Substitutions in a minibinder against holo-ACP synthase

A lone glutamate stands out among the largely nonpolar and small polar side chains of this β-sheet site on holo-ACP synthase from Archangiaceae. All structures and binding effects described here are computed, and none has been measured.

Target sequence: MRLVGHGIDIVEVGRIRDLLATSREDFEPAWFTSVEQEAARQHPDPAAFYARRHAAKEAVLKALGTGLTQDIAPIDVEIQAQESGAPVVVLSGGALAVAKQLGIRRWLLSISDTEHLAIASALALQDDS

Starting 63-residue binder: GFKPMDLTKPEAADWLLKLFDRDAAKFVRRKERGQGRPLSDRQRAIVDAALDKHKDKIREMNA

In silico complex, binder last:
């Protein structure tokens, strides 16, 4: 199992809370899919929920090396949860196309948070060859 | 560019922790630049607590 991309991001929960309070109509649809928005509405702290997703998406995008393409948006990365609570990365659009070009077959995503910060690490993996 | 790493190797966890420490240091520098001064003791404690919590997850990612 070979690591071919790696990304880390750290997000202040308070910054996300401020964006939701002052700029939700622009911020929310630019960053979060309808699936993620529905999940956030059911969460007791939407700002913390979104901070975790924001950090995870940034980590995934960094692992893809997206500085070489302008066709990738944060909504191309959707973060879902398994029944266990483990995060799952689902790519679409330009992000999926880049992942295929890089031979990425799996993702390992870890997310941590405290009251103040959300942290994500994303590992892009290909099969051994 | 990024160099591929075999996650089954025993040194992989150490390498991932070094990458995490590097990017965590970048976050601290960006925050200090934005506020125009070093982190206070309270700010550092908050950051360190979150970073330490995440390091445990990194140690487990290739288990």
């Amino acid at each position: 199992m070979r690591l071919v991309g790696h990304g880390i991001d750290i997000v202040e929960v308070g910054r996300i809370r401020d964006l939701l309070a002052t700029s939700r109509e622009d911020f929310e649809p630019a960053w979060f899919t309808s699936v993620e928005q529905e999940a956030a509405r059911q969460h007791p702290d939407p700002a913390a929920f979104y901070a975790r997703r924001h950090a995870a998406k940034e980590a995934v995008l960094k692992a893809l090396g997206t500085g070489l393409t302008q066709d990738i948006a944060p909504i191309d990365v959707e973060i879902q949860a398994q029944e266990s609570g483990a995060p799952v990365v689902v790519l679409s659009g330009g992000a999926l196309a880049v992942a295929k070009q890089l031979g990425i077959r799996r993702w390992l995503l870890s997310i941590s948070d405290t009251e103040h910060l959300a942290i994500a690490s994303a590992l892009a993996l290909q099969d051994d060859s | 560019g990024f160099k591929p790493m075999d996650l089954t190797k025993p040194e992989a966890a150490d390498w991932l922790l070094k990458l995490f420490d590097r990017d965590a240091a970048k976050f601290v520098r960006r925050k200090e630049r934005g506020q125009g001064r070093p982190l206070s003791d309270r700010q550092r404690a908050i950051v360190d607590a979150a970073l330490d919590k995440h390091k445990d997850k990194i140690r487990e990612m290739n288990a």

The binder pairs a short strand with the target's N-terminus and lays two helices across the sheet. Each variant is compared with the parent sequence, meaning the best design so far. Target residues are always labelled as such, and all others are the binder's.

1. L19F/A50Q seems to hurt predicted binding severely. In the parent, Leu19 of helix 1 rests against target His6, and Ala50 of helix 2 against target Leu117. Larger side chains may crowd these spots, but the variant has no reliable pose in which to check. The parent stays.

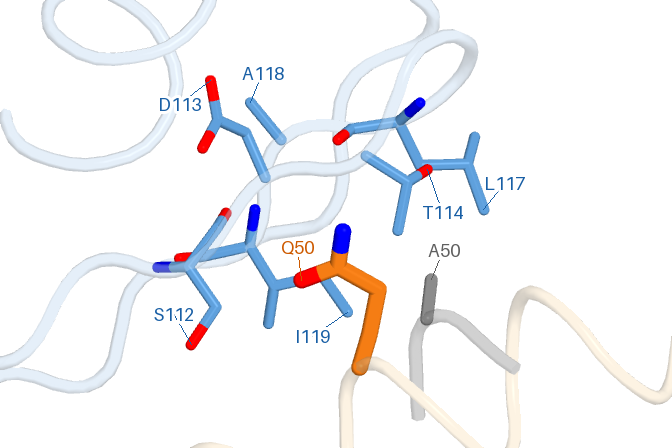
A50Q laid onto the parent's pose, with the old side chain gray, the new one orange, and target residues including Thr114 and Leu117 blue. These views use one predicted model apiece and draw its polar contacts as dashes; the text follows the consensus of the predictions, so the two can differ.

2. With L7F/H54L, predicted affinity falls sharply, and the pair is dropped. The parent's strand residue Leu7 pairs with the backbone of target Met1, while His54 in helix 2 hydrogen-bonds to target Ser112 and Ser121. The variant cannot be placed with confidence. Leucine's inability to bond to those serines is a plausible cause, though L7F may contribute.

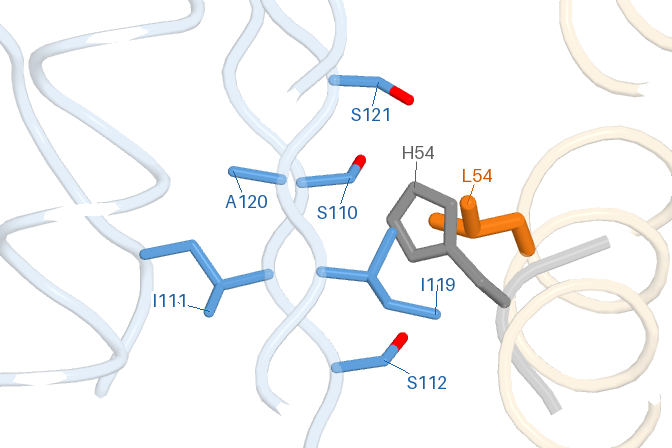
H54L laid onto the parent's pose, near target Ser110, Ser112 and Ser121.

3. Once L19V/V47Y is made, the binder is expected to grip far more tightly. Val47 in helix 2 only grazes target Leu117, whereas Tyr47 lies against it and hydrogen-bonds to target Glu12. Val19 keeps the contact with target His6. Tyrosine's ring and hydroxyl suit this mixed patch, although its effect is not isolated. Both substitutions enter the parent sequence.

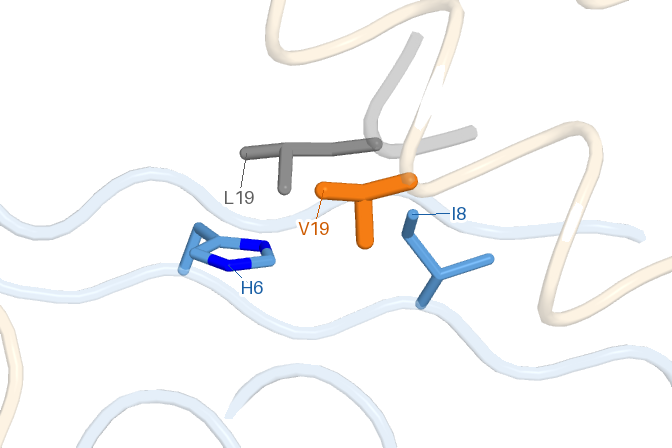
L19V beside target His6 and Ile8.

4. Y47V/M61A appears very damaging to modelled binding, and is discarded. It removes the tyrosine's bond to target Glu12 and truncates Met61, which covers target Leu108, Ser110, Ser121 and Leu123. No dependable pose emerges. Since the starting design docks with Val47, losing Met61 probably adds to the damage.

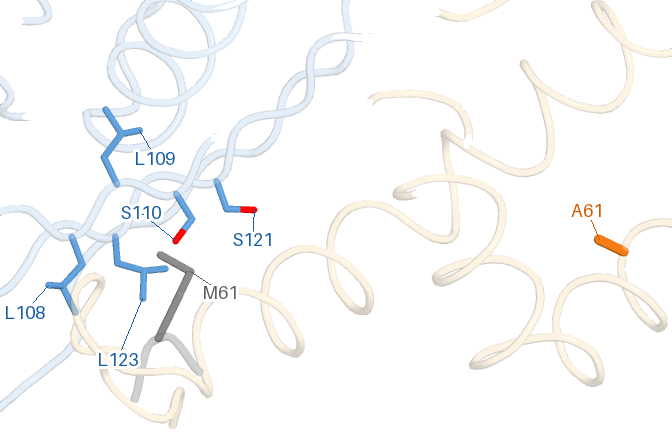
M61A laid onto the parent's pose, near target Leu108, Ser110 and Leu123.

5. With S40T/A50G, computed affinity stays about where it was, so the parent is retained. Loop position 40 has no lasting target contact with either side chain. Gly50 only brushes target Thr114 and Leu117, where alanine sits snugly, suggesting that the methyl group contributes little.

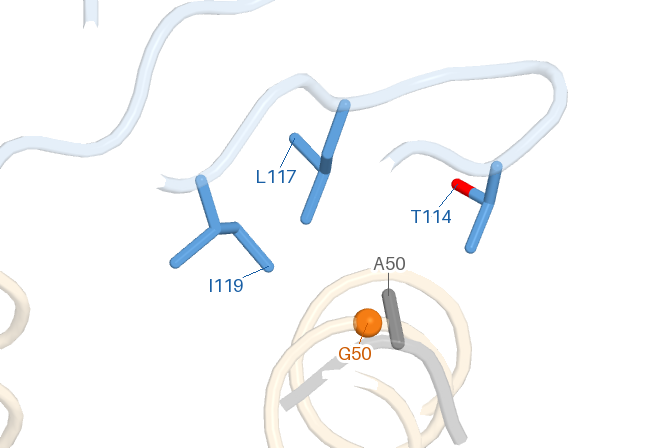
A50G near target Thr114, Leu117 and Ile119.

6. After D23E/N62L, the binder is predicted to hold on more tightly. Asp23 in helix 1 hardly reaches target Ile8, but the longer Glu23 leans on it and forms a salt bridge with target Lys62. Near the binder's C-terminus, Leu62 lightly contacts target Leu123, where asparagine had no steady partner. Either change could help, and both are carried forward.

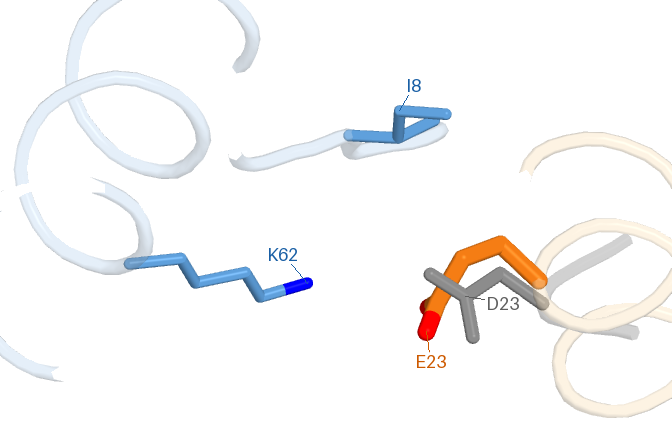
D23E with target Ile8 and Lys62.

7. F2I/K31N seems to weaken predicted binding and is not kept. Phe2, in the N-terminal loop, covers target Leu3, Val4 and His6, while Ile2 finds no stable contact. Asn31 trades the lysine's salt bridge with target Glu12 for a hydrogen bond. Leu7 also loses its backbone bond to target Met1, so the cost may arise at either end of the interface.

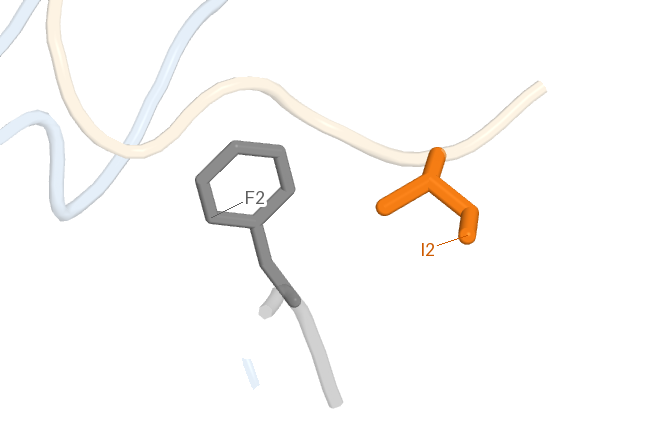
F2I with the old binder laid onto the new pose, and no target residue near enough to draw.

8. With F20L/A50G, modelled affinity is essentially unchanged, and the parent stands. Phe20 in helix 1 spans target Ile8, Ile10 and Ile119, whereas leucine retains only the first. Gly50 again makes lighter contact. New packing of Leu16 against target Ile8 and Leu51 against target Ile119 may compensate.

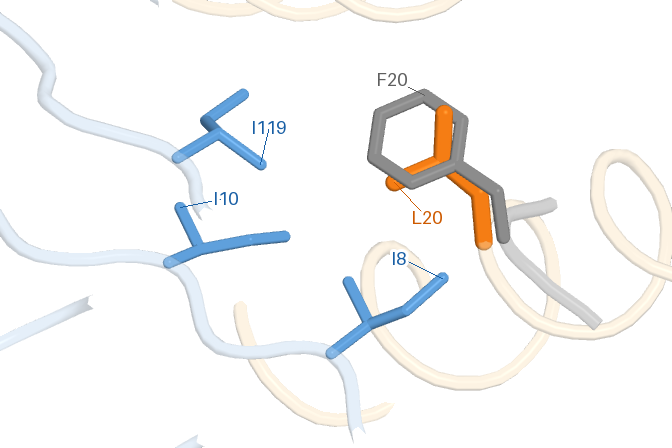
F20L beside target Ile8, Ile10 and Ile119.

9. Once T8N/A50G is made, the expected grip is about as tight as the parent's. Loop residue 8 skims target Met1 either way, and Gly50 loosens contact with target Thr114 and Leu117 at no evident cost. Neither is adopted.

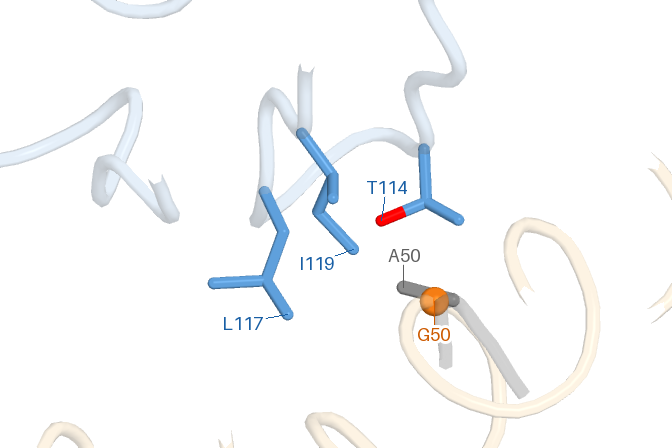
A50G facing target Thr114, Leu117 and Ile119.

10. F20R/F27L looks highly detrimental to predicted binding and is set aside. Arg20 keeps target Ile8 but loses target Ile10 and Ile119. Further along helix 1, Leu27 meets target Asp9 and Ile10, giving up the ring's reach to target Glu12 and Leu117. Leu20 shed the same contacts as arginine without evident harm, which points to the charge among isoleucines, the loss of Phe27, or both.

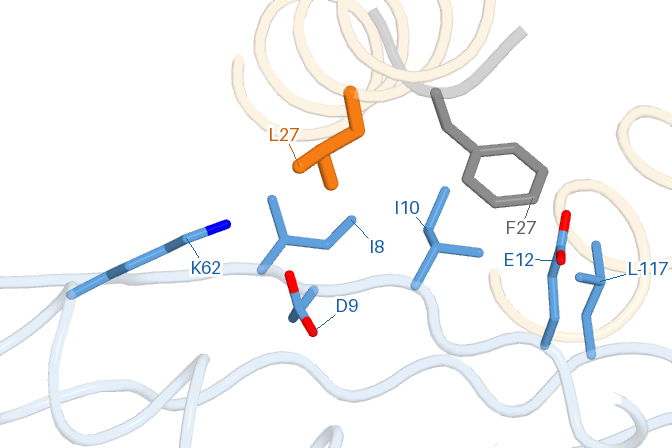
F27L among target Asp9, Ile10, Glu12 and Leu117.

11. With G1N/A50G, predicted affinity holds roughly steady, leaving the parent in place. Asn1 loses the terminal glycine's faint contact with target Thr66, and Gly50 once more just grazes target Thr114 and Leu117. Neither contact appears important.

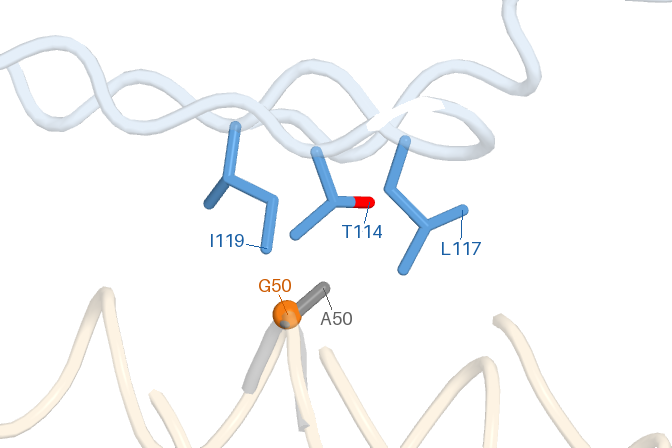
A50G alongside target Thr114, Leu117 and Ile119.

12. After E23V/A24G, the binder is expected to hold about as firmly as before, and the parent remains. Val23 cannot form the salt bridge with target Lys62, but it contacts target Ile10 as well as Ile8, perhaps an even exchange. Position 24 stays at the fringe of target Ile10.

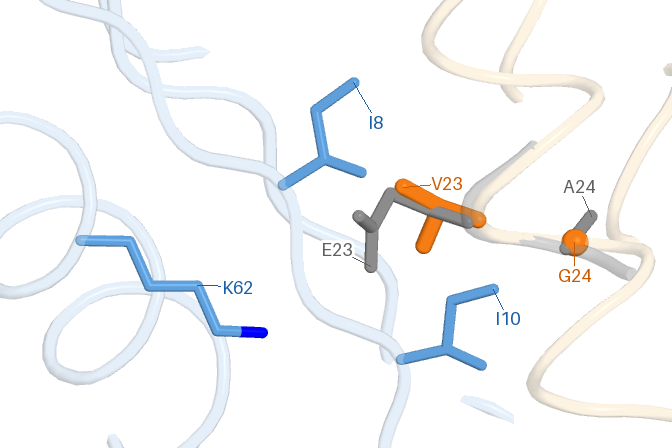
E23V and A24G near target Ile8, Ile10 and Lys62.

13. E23N/K53T seems to hurt computed binding and is dropped. Asn23 still touches target Ile8, but offers neither glutamate's salt bridge nor valine's extra nonpolar contact. In helix 2, Thr53 loses the lysine's hydrogen bond to the backbone of target Asp113 and merely brushes target Ser112. Either loss could matter.

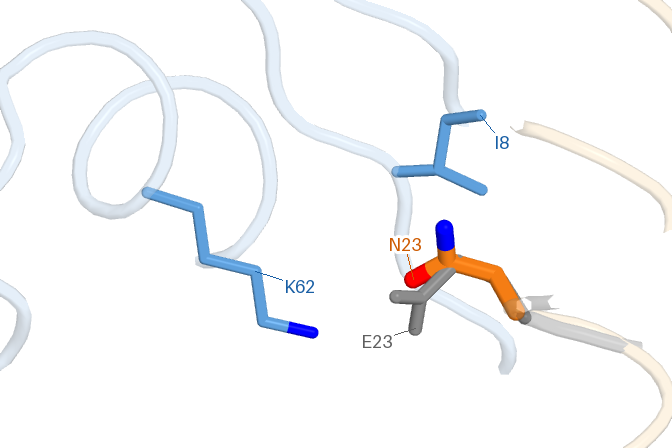
E23N with target Ile8 and Lys62.

14. With M5L/L51F, predicted affinity rises. Leu51 in helix 2 scarcely reaches target Ile10 and Ile119, while Phe51 settles against both. In the strand, Leu5 preserves the backbone bond to target Leu3 but loses methionine's packing there. Better filling of the isoleucine patch is the likelier explanation, though the substitutions are not tested separately. Both join the parent sequence.

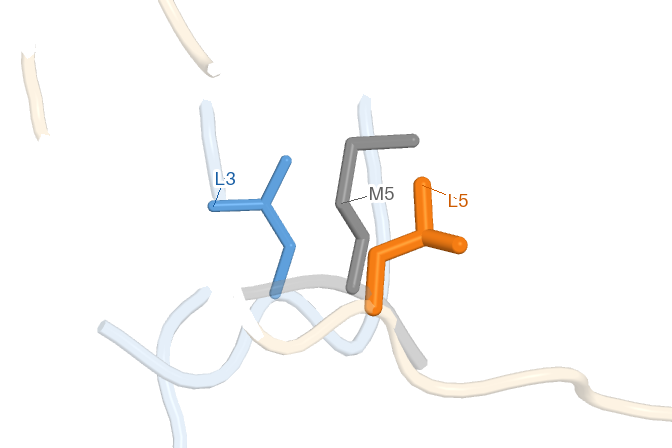
M5L beside target Leu3.

15. Once W15T/V19H is made, the modelled grip loosens, so the parent is kept. Trp15 in helix 1 covers target Leu3 and His6, whereas Thr15 makes no persistent contact. His19 retains valine's contact with target Ile8 and adds a hydrogen bond to target His6. That apparently cannot offset the missing indole and the loss of Leu7's backbone bond to target Met1.

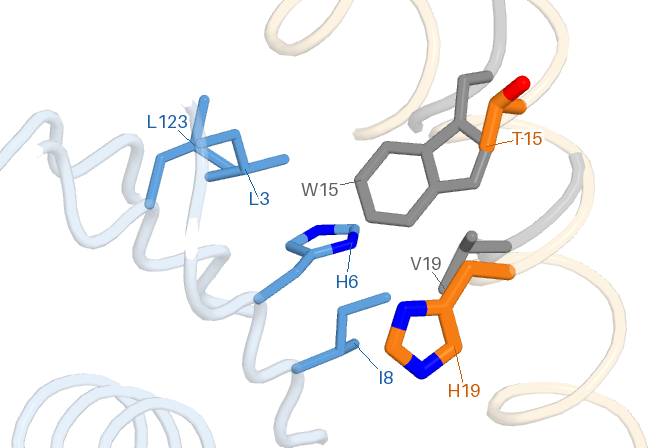
W15T and V19H near target Leu3, His6, Ile8 and Leu123.

16. F2H/A24Y appears to weaken predicted binding greatly and is not adopted. The more polar His2 loses phenylalanine's contacts with target Val4 and Gly5, and nearby Pro4 also leaves target Val4. Tyr24 engages target Ile10 more fully than alanine does. The parallel with F2I suggests that position 2 is responsible, but a penalty from the bulky tyrosine cannot be excluded.

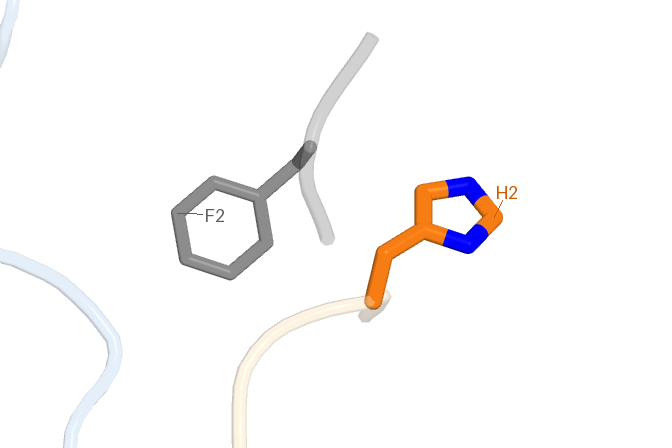
F2H with the old binder laid onto the new pose, and no target residue within drawing range.

The best design is variant 14, which carries M5L/L19V/D23E/V47Y/L51F/N62L. It has a confidently modelled interface and is predicted to bind far better than the start.

Final sequence: GFKPLDLTKPEAADWLLKVFDREAAKFVRRKERGQGRPLSDRQRAIYDAAFDKHKDKIREMLA

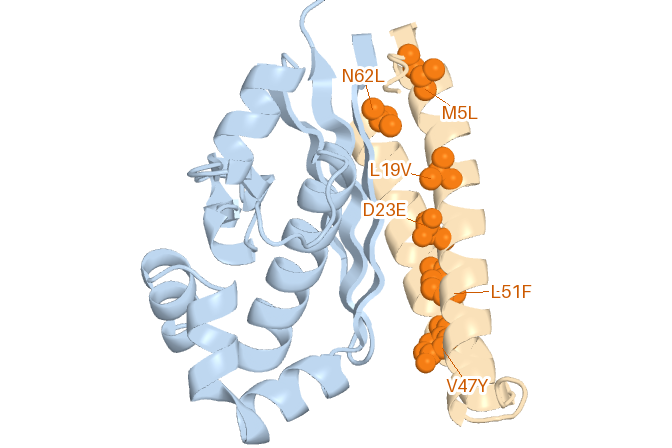
The final complex, with the target pale blue, the binder pale orange, and side chains that differ from the start as orange spheres.

The predictions favor a binder that covers target Ile8, Ile10, Leu117 and Ile119 with large nonpolar side chains: phenylalanine at 27 and 51, and phenylalanine or leucine at 20. Around that core they favor matched polar partners, with Tyr47 and Lys31 for target Glu12, His54 for target Ser112 and Ser121, and Lys53 for the backbone of target Asp113. Position 23 accepts glutamate or valine. Along the target's first strand, the preferred designs keep Phe2, Trp15 and backbone pairing through residues 5 and 7, while Met61 covers target Leu108 and Leu123.

Positions 1, 8 and 40 tolerate the small polar replacements tried, and position 50 takes alanine or glycine. Because the substitutions come in pairs, individual assignments remain inferences. With that caveat, the predictions argue against charge at 20, combined bulk at 19 and 50, removing the polar partners, and giving up the large side chains of Phe2, Trp15, Phe27 or Met61.